Researcher: The target is a DUF7828 domain-containing protein from Enterobacterales: MKQKPVKNALIMFGSAYLVNAEEISPIFGKFYCFYCTSPMIYVCANESQKEHFVHDLTALTYQAADICPYLMPD

The starting antibody Fv, numbered sequentially along each chain: VH: QVQLVQSGAEVKKPGSSVKVSCKASGGTISKYAVSWVRQAPGQGLEWMGGIVLIFGEINYAQKFQGRVTITADESTSTAYMELSSLRSEDTAVYYCARESENQPFTGFYAIWGQGTMVTVSS VL: DIQMTQSPSTLSASVGDRVTITCRASQSVSSWLAWYQQKPGKAPKLLIYKASNLQSGVPSRFSGSGSGTEFTLTISSLQPDDFATYYCQQSVSYPLTFGGGTKVEIK

Modeller: All structures and binding effects here are computed, not measured.

Researcher: Tell me whether light-chain L:S91->E with L:V92->E affects binding.

Modeller: It seems to: predicted binding weakens greatly. In the parent, L:S91's backbone hydrogen-bonds to target S25, and L:V92 rests on target P26. The variant cannot be placed reliably; adjacent negative charges may be costly to bury.

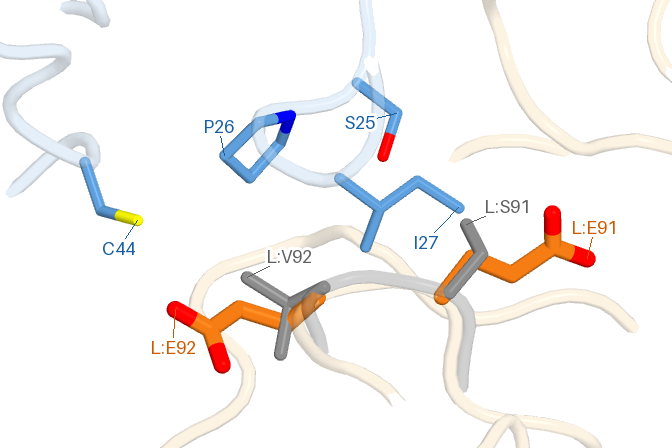
L:S91->E and L:V92->E near target S25 and P26, with old side chains gray, new ones orange and target residues blue. The close-ups each come from a single predicted structure, whose polar contacts are dashed; a bond that most other predictions lack is treated as absent in the text.

Researcher: Is heavy-chain H:F55->L with H:G107->D worse than the parent?

Modeller: No, the predictions are comparable, so the parent stays. Leucine keeps target I11 and trades F13 for M12, while aspartate meets target F28. Losing L:W32's hydrogen bond to target Y42 and L:V92's packing may offset any gain.

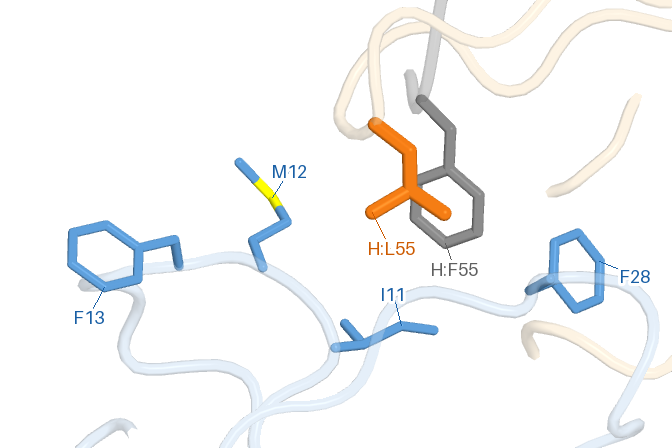
H:F55->L near target I11, M12 and F13.

Researcher: Do L:K50->N, L:S91->N and L:S93->G improve or worsen binding?

Modeller: They worsen predicted binding sharply, leaving no dependable pose. L:K50's salt bridge to target E51 and hydrogen bond to E22's backbone are plausible losses, though either other substitution could contribute.

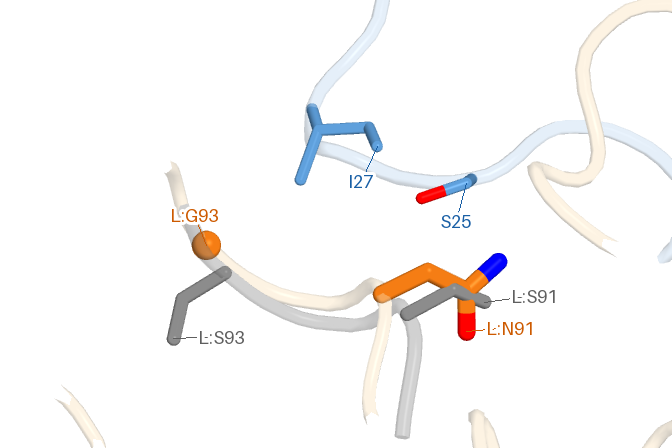
L:S91->N and L:S93->G near target S25 and I27.

Researcher: Does H:G107->S with L:W32->R affect binding?

Modeller: Apparently: modelled binding is far weaker, and the pose uncertain. L:W32 lies against target I24, S25 and P26 and hydrogen-bonds to Y42. Flexible, charged arginine probably cannot replace that broad ring.

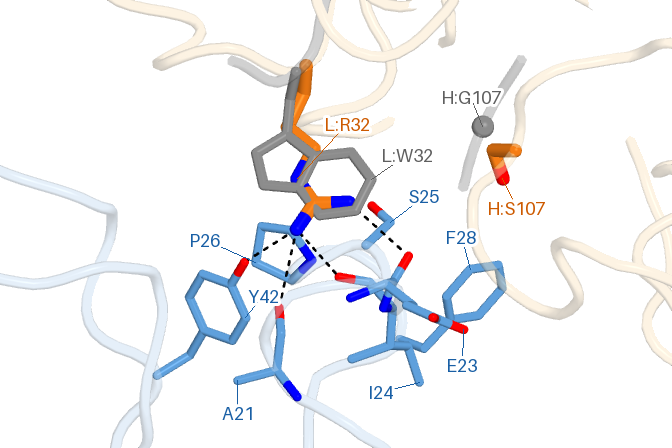
L:W32->R and H:G107->S near target P26, F28 and Y42.

Researcher: Is the variant with L:W32->F, L:K50->S and L:Y94->K worse?

Modeller: Yes, far worse in prediction, with no trustworthy placement. Phenylalanine lacks tryptophan's hydrogen-bond donor, serine cannot form the salt bridge, and lysine replaces a ring lying on target I27. Any of these could matter.

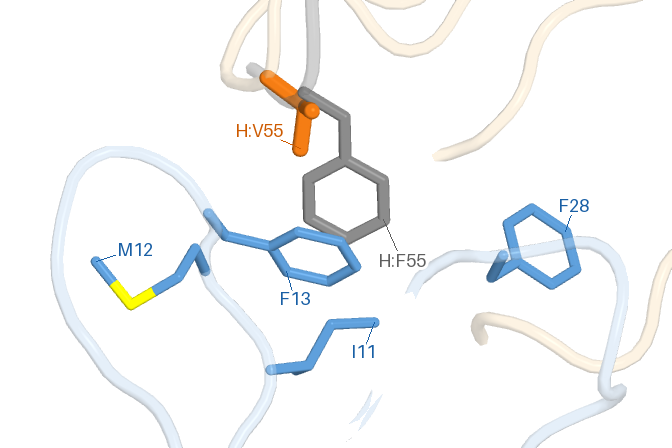
H:F55->V near target I11 and F13.

Researcher: That skips the variant that comes just before it, H:F55->V with H:T106->E. Does that pair improve or worsen binding?

Modeller: It worsens predicted binding. Valine keeps target F13 but loses I11, although H:F105 gains F13. Glutamate, like threonine, only grazes target E23, whose charge may repel it.

Researcher: And returning to L:W32->F, L:K50->S and L:Y94->K, is any of them carried forward?

Modeller: No, the starting design remains the parent.

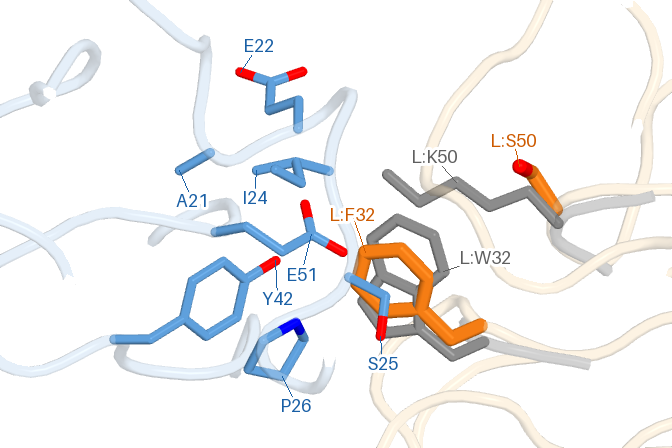
L:W32->F and L:K50->S near target E22, Y42 and E51.

Researcher: Tell me whether H:E99->I with L:W32->H affects binding.

Modeller: It seems to: computed binding drops steeply, with no reliable pose. H:E99 only brushes target F28 in the parent, so shrinking the well-packed tryptophan is the likelier cause.

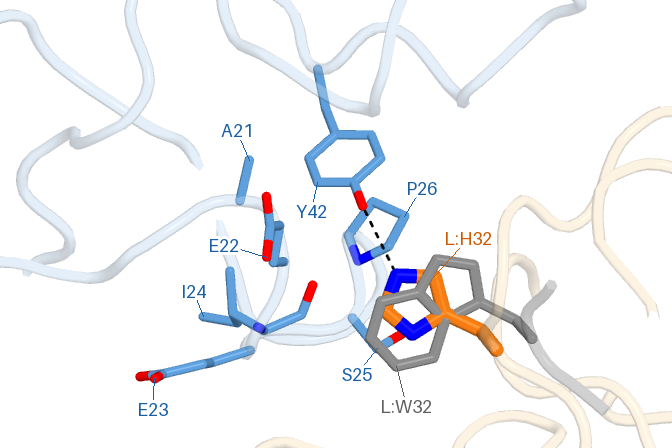
L:W32->H near target I24, P26 and Y42.

Researcher: Is H:F105->W with L:Y94->L worse than the parent?

Modeller: No, it's predicted to be better, and becomes the parent. Tryptophan keeps target I24, F28 and the backbone hydrogen bond with S25, and adds I11, Y17 and V19. Leucine still meets target I27. Wider hydrophobic coverage probably explains the gain, though neither substitution is isolated.

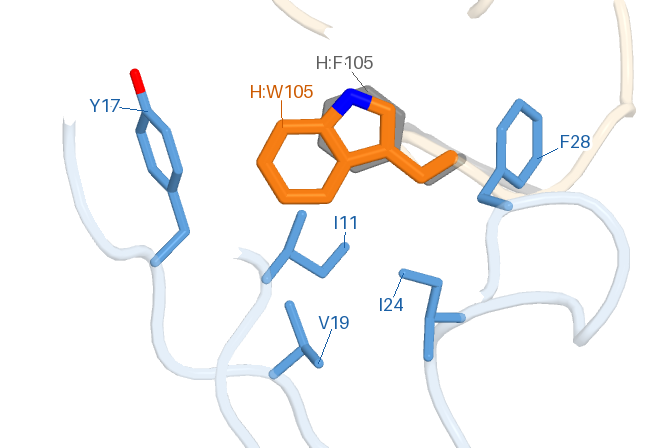
H:F105->W among target I11, Y17, V19, I24 and F28.

Researcher: Does H:W105->T with L:W32->R improve or worsen binding?

Modeller: It worsens predicted binding severely, and no pose is convincing. Both large rings around target I24 disappear, presumably taking much of the packing with them.

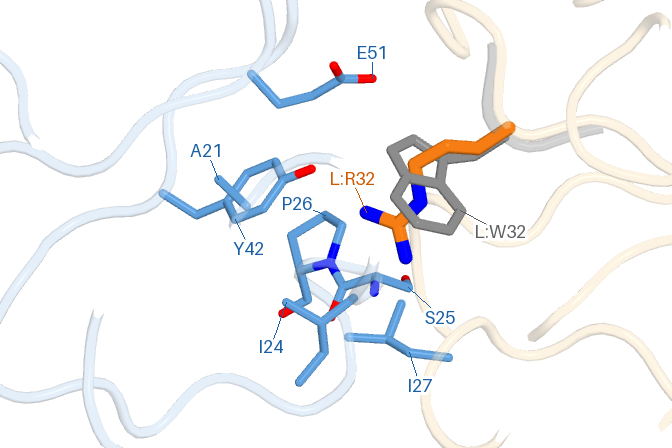
L:W32->R, laid onto the earlier design's pose, near target I24 and Y42.

Researcher: Do H:V52->I, H:I54->N and H:F55->K affect binding?

Modeller: They seem to: modelled binding improves, and all are carried forward. Isoleucine keeps target F28, asparagine moves from target Y17 to F13, and H:K31 picks up Y17. Lysine only skims target M12 and F13, so the contacts don't clearly explain the gain.

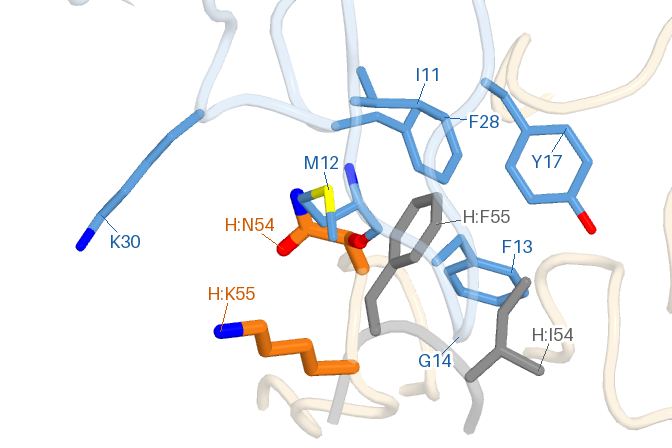
H:I54->N and H:F55->K near target M12, F13 and Y17.

Researcher: Is H:L53->V with L:S91->G worse?

Modeller: No, the predictions are comparable, and the parent stays. Neither residue at H:53 steadily touches the target. Glycine preserves the hydrogen bond to target S25, which uses the binder's backbone.

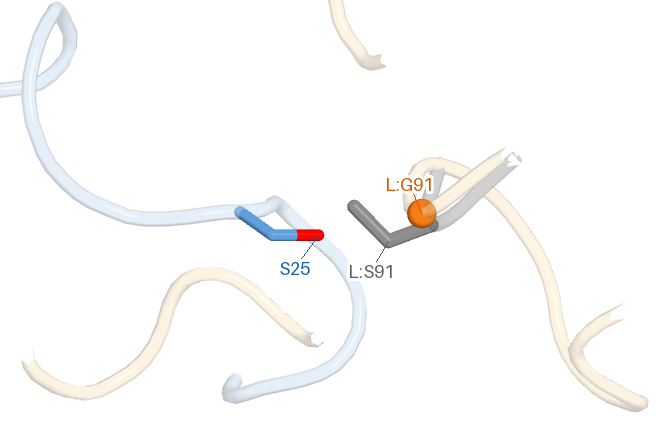
L:S91->G beside target S25.

Researcher: Do H:T106->V, L:S93->T and L:L94->V improve or worsen binding?

Modeller: They worsen predicted binding greatly. The substituted positions keep their contacts, L:L96 gains target I27, and H:K31 loses target Y17. That hardly explains so large a drop.

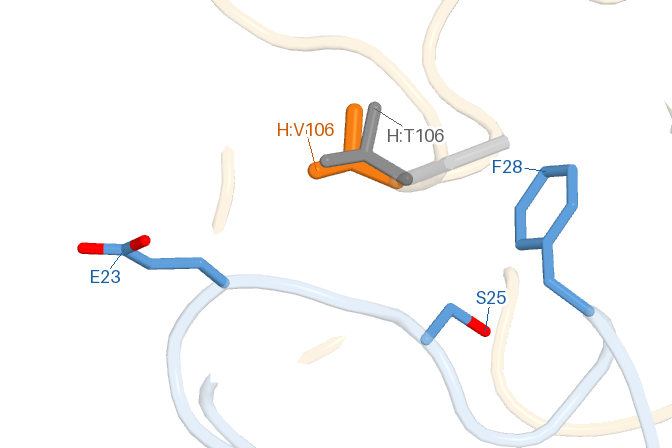
H:T106->V near target E23, S25 and F28.

Researcher: Tell me whether L:V92->L with L:L94->Y affects binding.

Modeller: It seems to: computed binding improves, making this the parent. L:92 still rests on target P26, and L:94 on target I27. The larger side chains may cover this helix more snugly, but their shares cannot be separated.

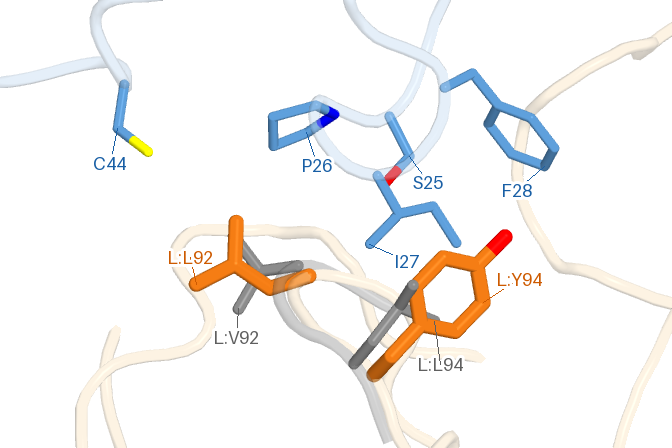
L:V92->L and L:L94->Y near target P26 and I27.

Researcher: Is the variant with H:K55->E, H:T106->W and L:W32->N worse?

Modeller: Yes, predicted to be far worse. In this parent, H:K55 hydrogen-bonds to the backbone of target F28 and G29; glutamate doesn't. Asparagine gives up L:W32's packing along target E22 to P26 and its bond to Y42. Other contacts vanish too, and H:W106's new packing on target E22 to I24 apparently cannot compensate.

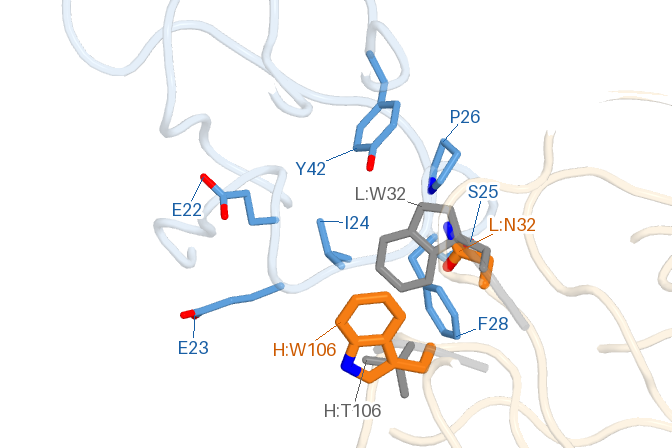
L:W32->N and H:T106->W near target E22, I24 and Y42.

Researcher: Does H:P104->Y with L:L92->E improve or worsen binding?

Modeller: It worsens modelled binding. Tyrosine, like proline, scarcely reaches target E23. Glutamate keeps target P26 and adds C44, but its charge may suit these nonpolar neighbours poorly. H:K31 also loses target Y17.

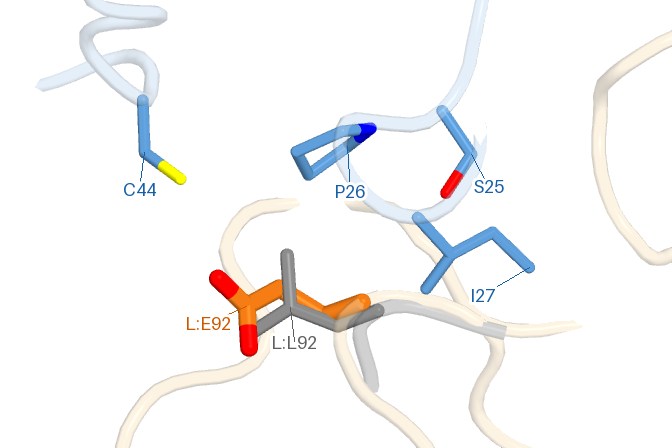
L:L92->E near target P26 and C44.

Researcher: Does H:G107->Q with L:S30->D affect binding?

Modeller: Apparently: predicted binding weakens. Aspartate gains a hydrogen bond to target A45's backbone but sits near target E51, inviting repulsion. Glutamine presses on target F28, perhaps crowding its neighbours: H:A33 loses F28, H:N54 loses target F13, and H:K55 loses its bond to target G29.

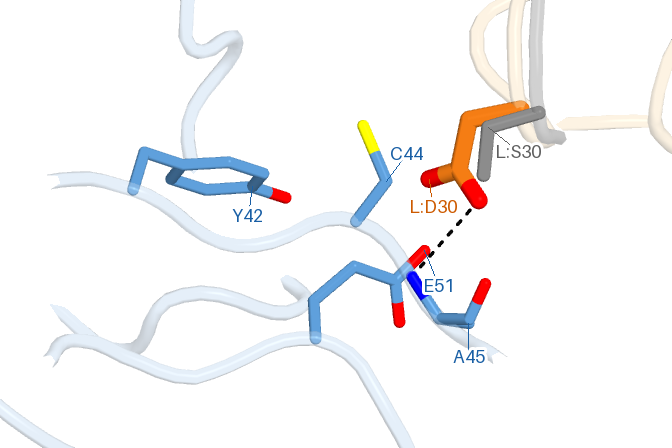
L:S30->D near target C44, A45 and E51.

Researcher: Is H:K55->H with L:L92->A worse than the parent?

Modeller: Yes, far worse by prediction. Histidine keeps target F13 but loses lysine's backbone hydrogen bonds, and alanine hardly reaches target P26. Both may be too short, a cost that L:S30's new hydrogen bond to target E51 doesn't appear to repay.

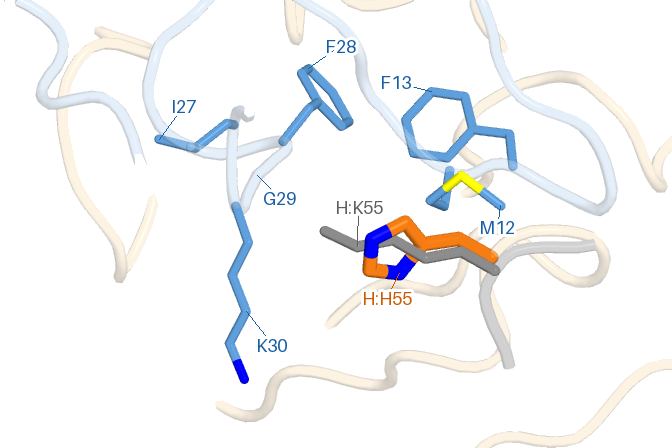
H:K55->H near target F13, F28 and G29.

Researcher: Does H:W105->F with L:Y94->L improve or worsen binding?

Modeller: It worsens computed binding. Leucine keeps target I27, but phenylalanine and H:K31 both lose target Y17, and H:K55 loses target F13 and its bond to G29. This fits a preference for tryptophan, although L:94 again changes alongside it.

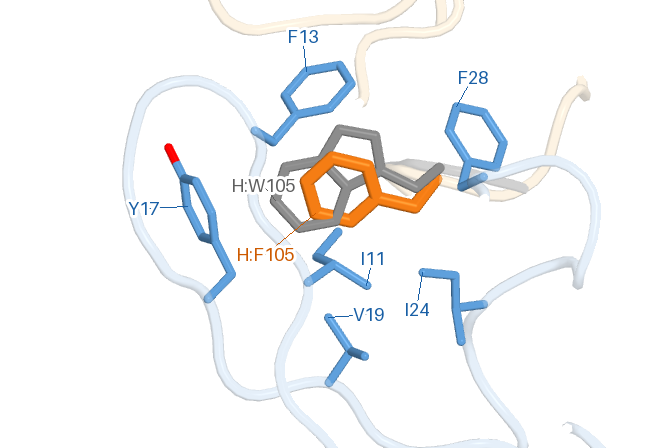
H:W105->F among target I11, Y17, V19 and F28.

Researcher: Which design is best overall?

Modeller: The one carrying H:V52->I, H:I54->N, H:F55->K, H:F105->W and L:V92->L, with L:Y94 restored. It has a confidently modelled interface and is predicted to bind far better than the start: VH: QVQLVQSGAEVKKPGSSVKVSCKASGGTISKYAVSWVRQAPGQGLEWMGGIILNKGEINYAQKFQGRVTITADESTSTAYMELSSLRSEDTAVYYCARESENQPWTGFYAIWGQGTMVTVSS VL: DIQMTQSPSTLSASVGDRVTITCRASQSVSSWLAWYQQKPGKAPKLLIYKASNLQSGVPSRFSGSGSGTEFTLTISSLQPDDFATYYCQQSLSYPLTFGGGTKVEIK

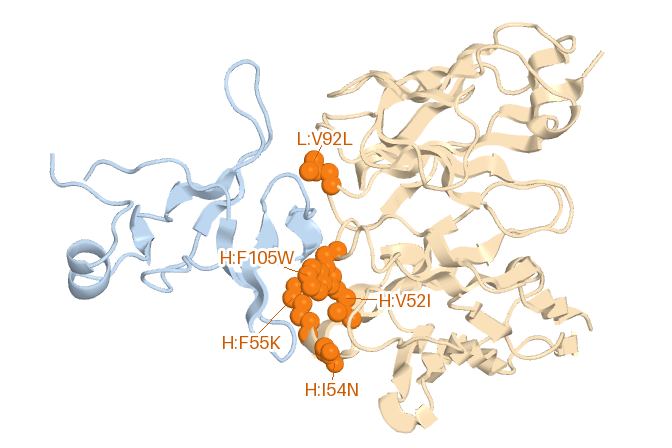
The final complex, target pale blue and binder pale orange, with side chains that differ from the start as orange spheres.

Researcher: What does this target want from a binder?

Modeller: The predictions favor two tryptophan anchors. H:W105 covers the hydrophobic patch of target I11, F13, Y17, V19, I24 and F28, while L:W32 lies along target E22 to P26 and hydrogen-bonds to Y42. Around them, they favor bulky, uncharged L:L92 and L:Y94 over target P26 and I27, and L:K50 paired with target E51. Near target F13, they favor the combination of hydrophobic H:I52, polar H:N54 and the long hydrogen-bond donor H:K55. L:91 binds through its backbone and appears to tolerate glycine as well as serine.

They disfavor replacing L:W32 or L:K50, shrinking or charging L:92, and placing acidic side chains near target E23 or E51. Because every variant combines substitutions, these preferences for individual positions remain inferences.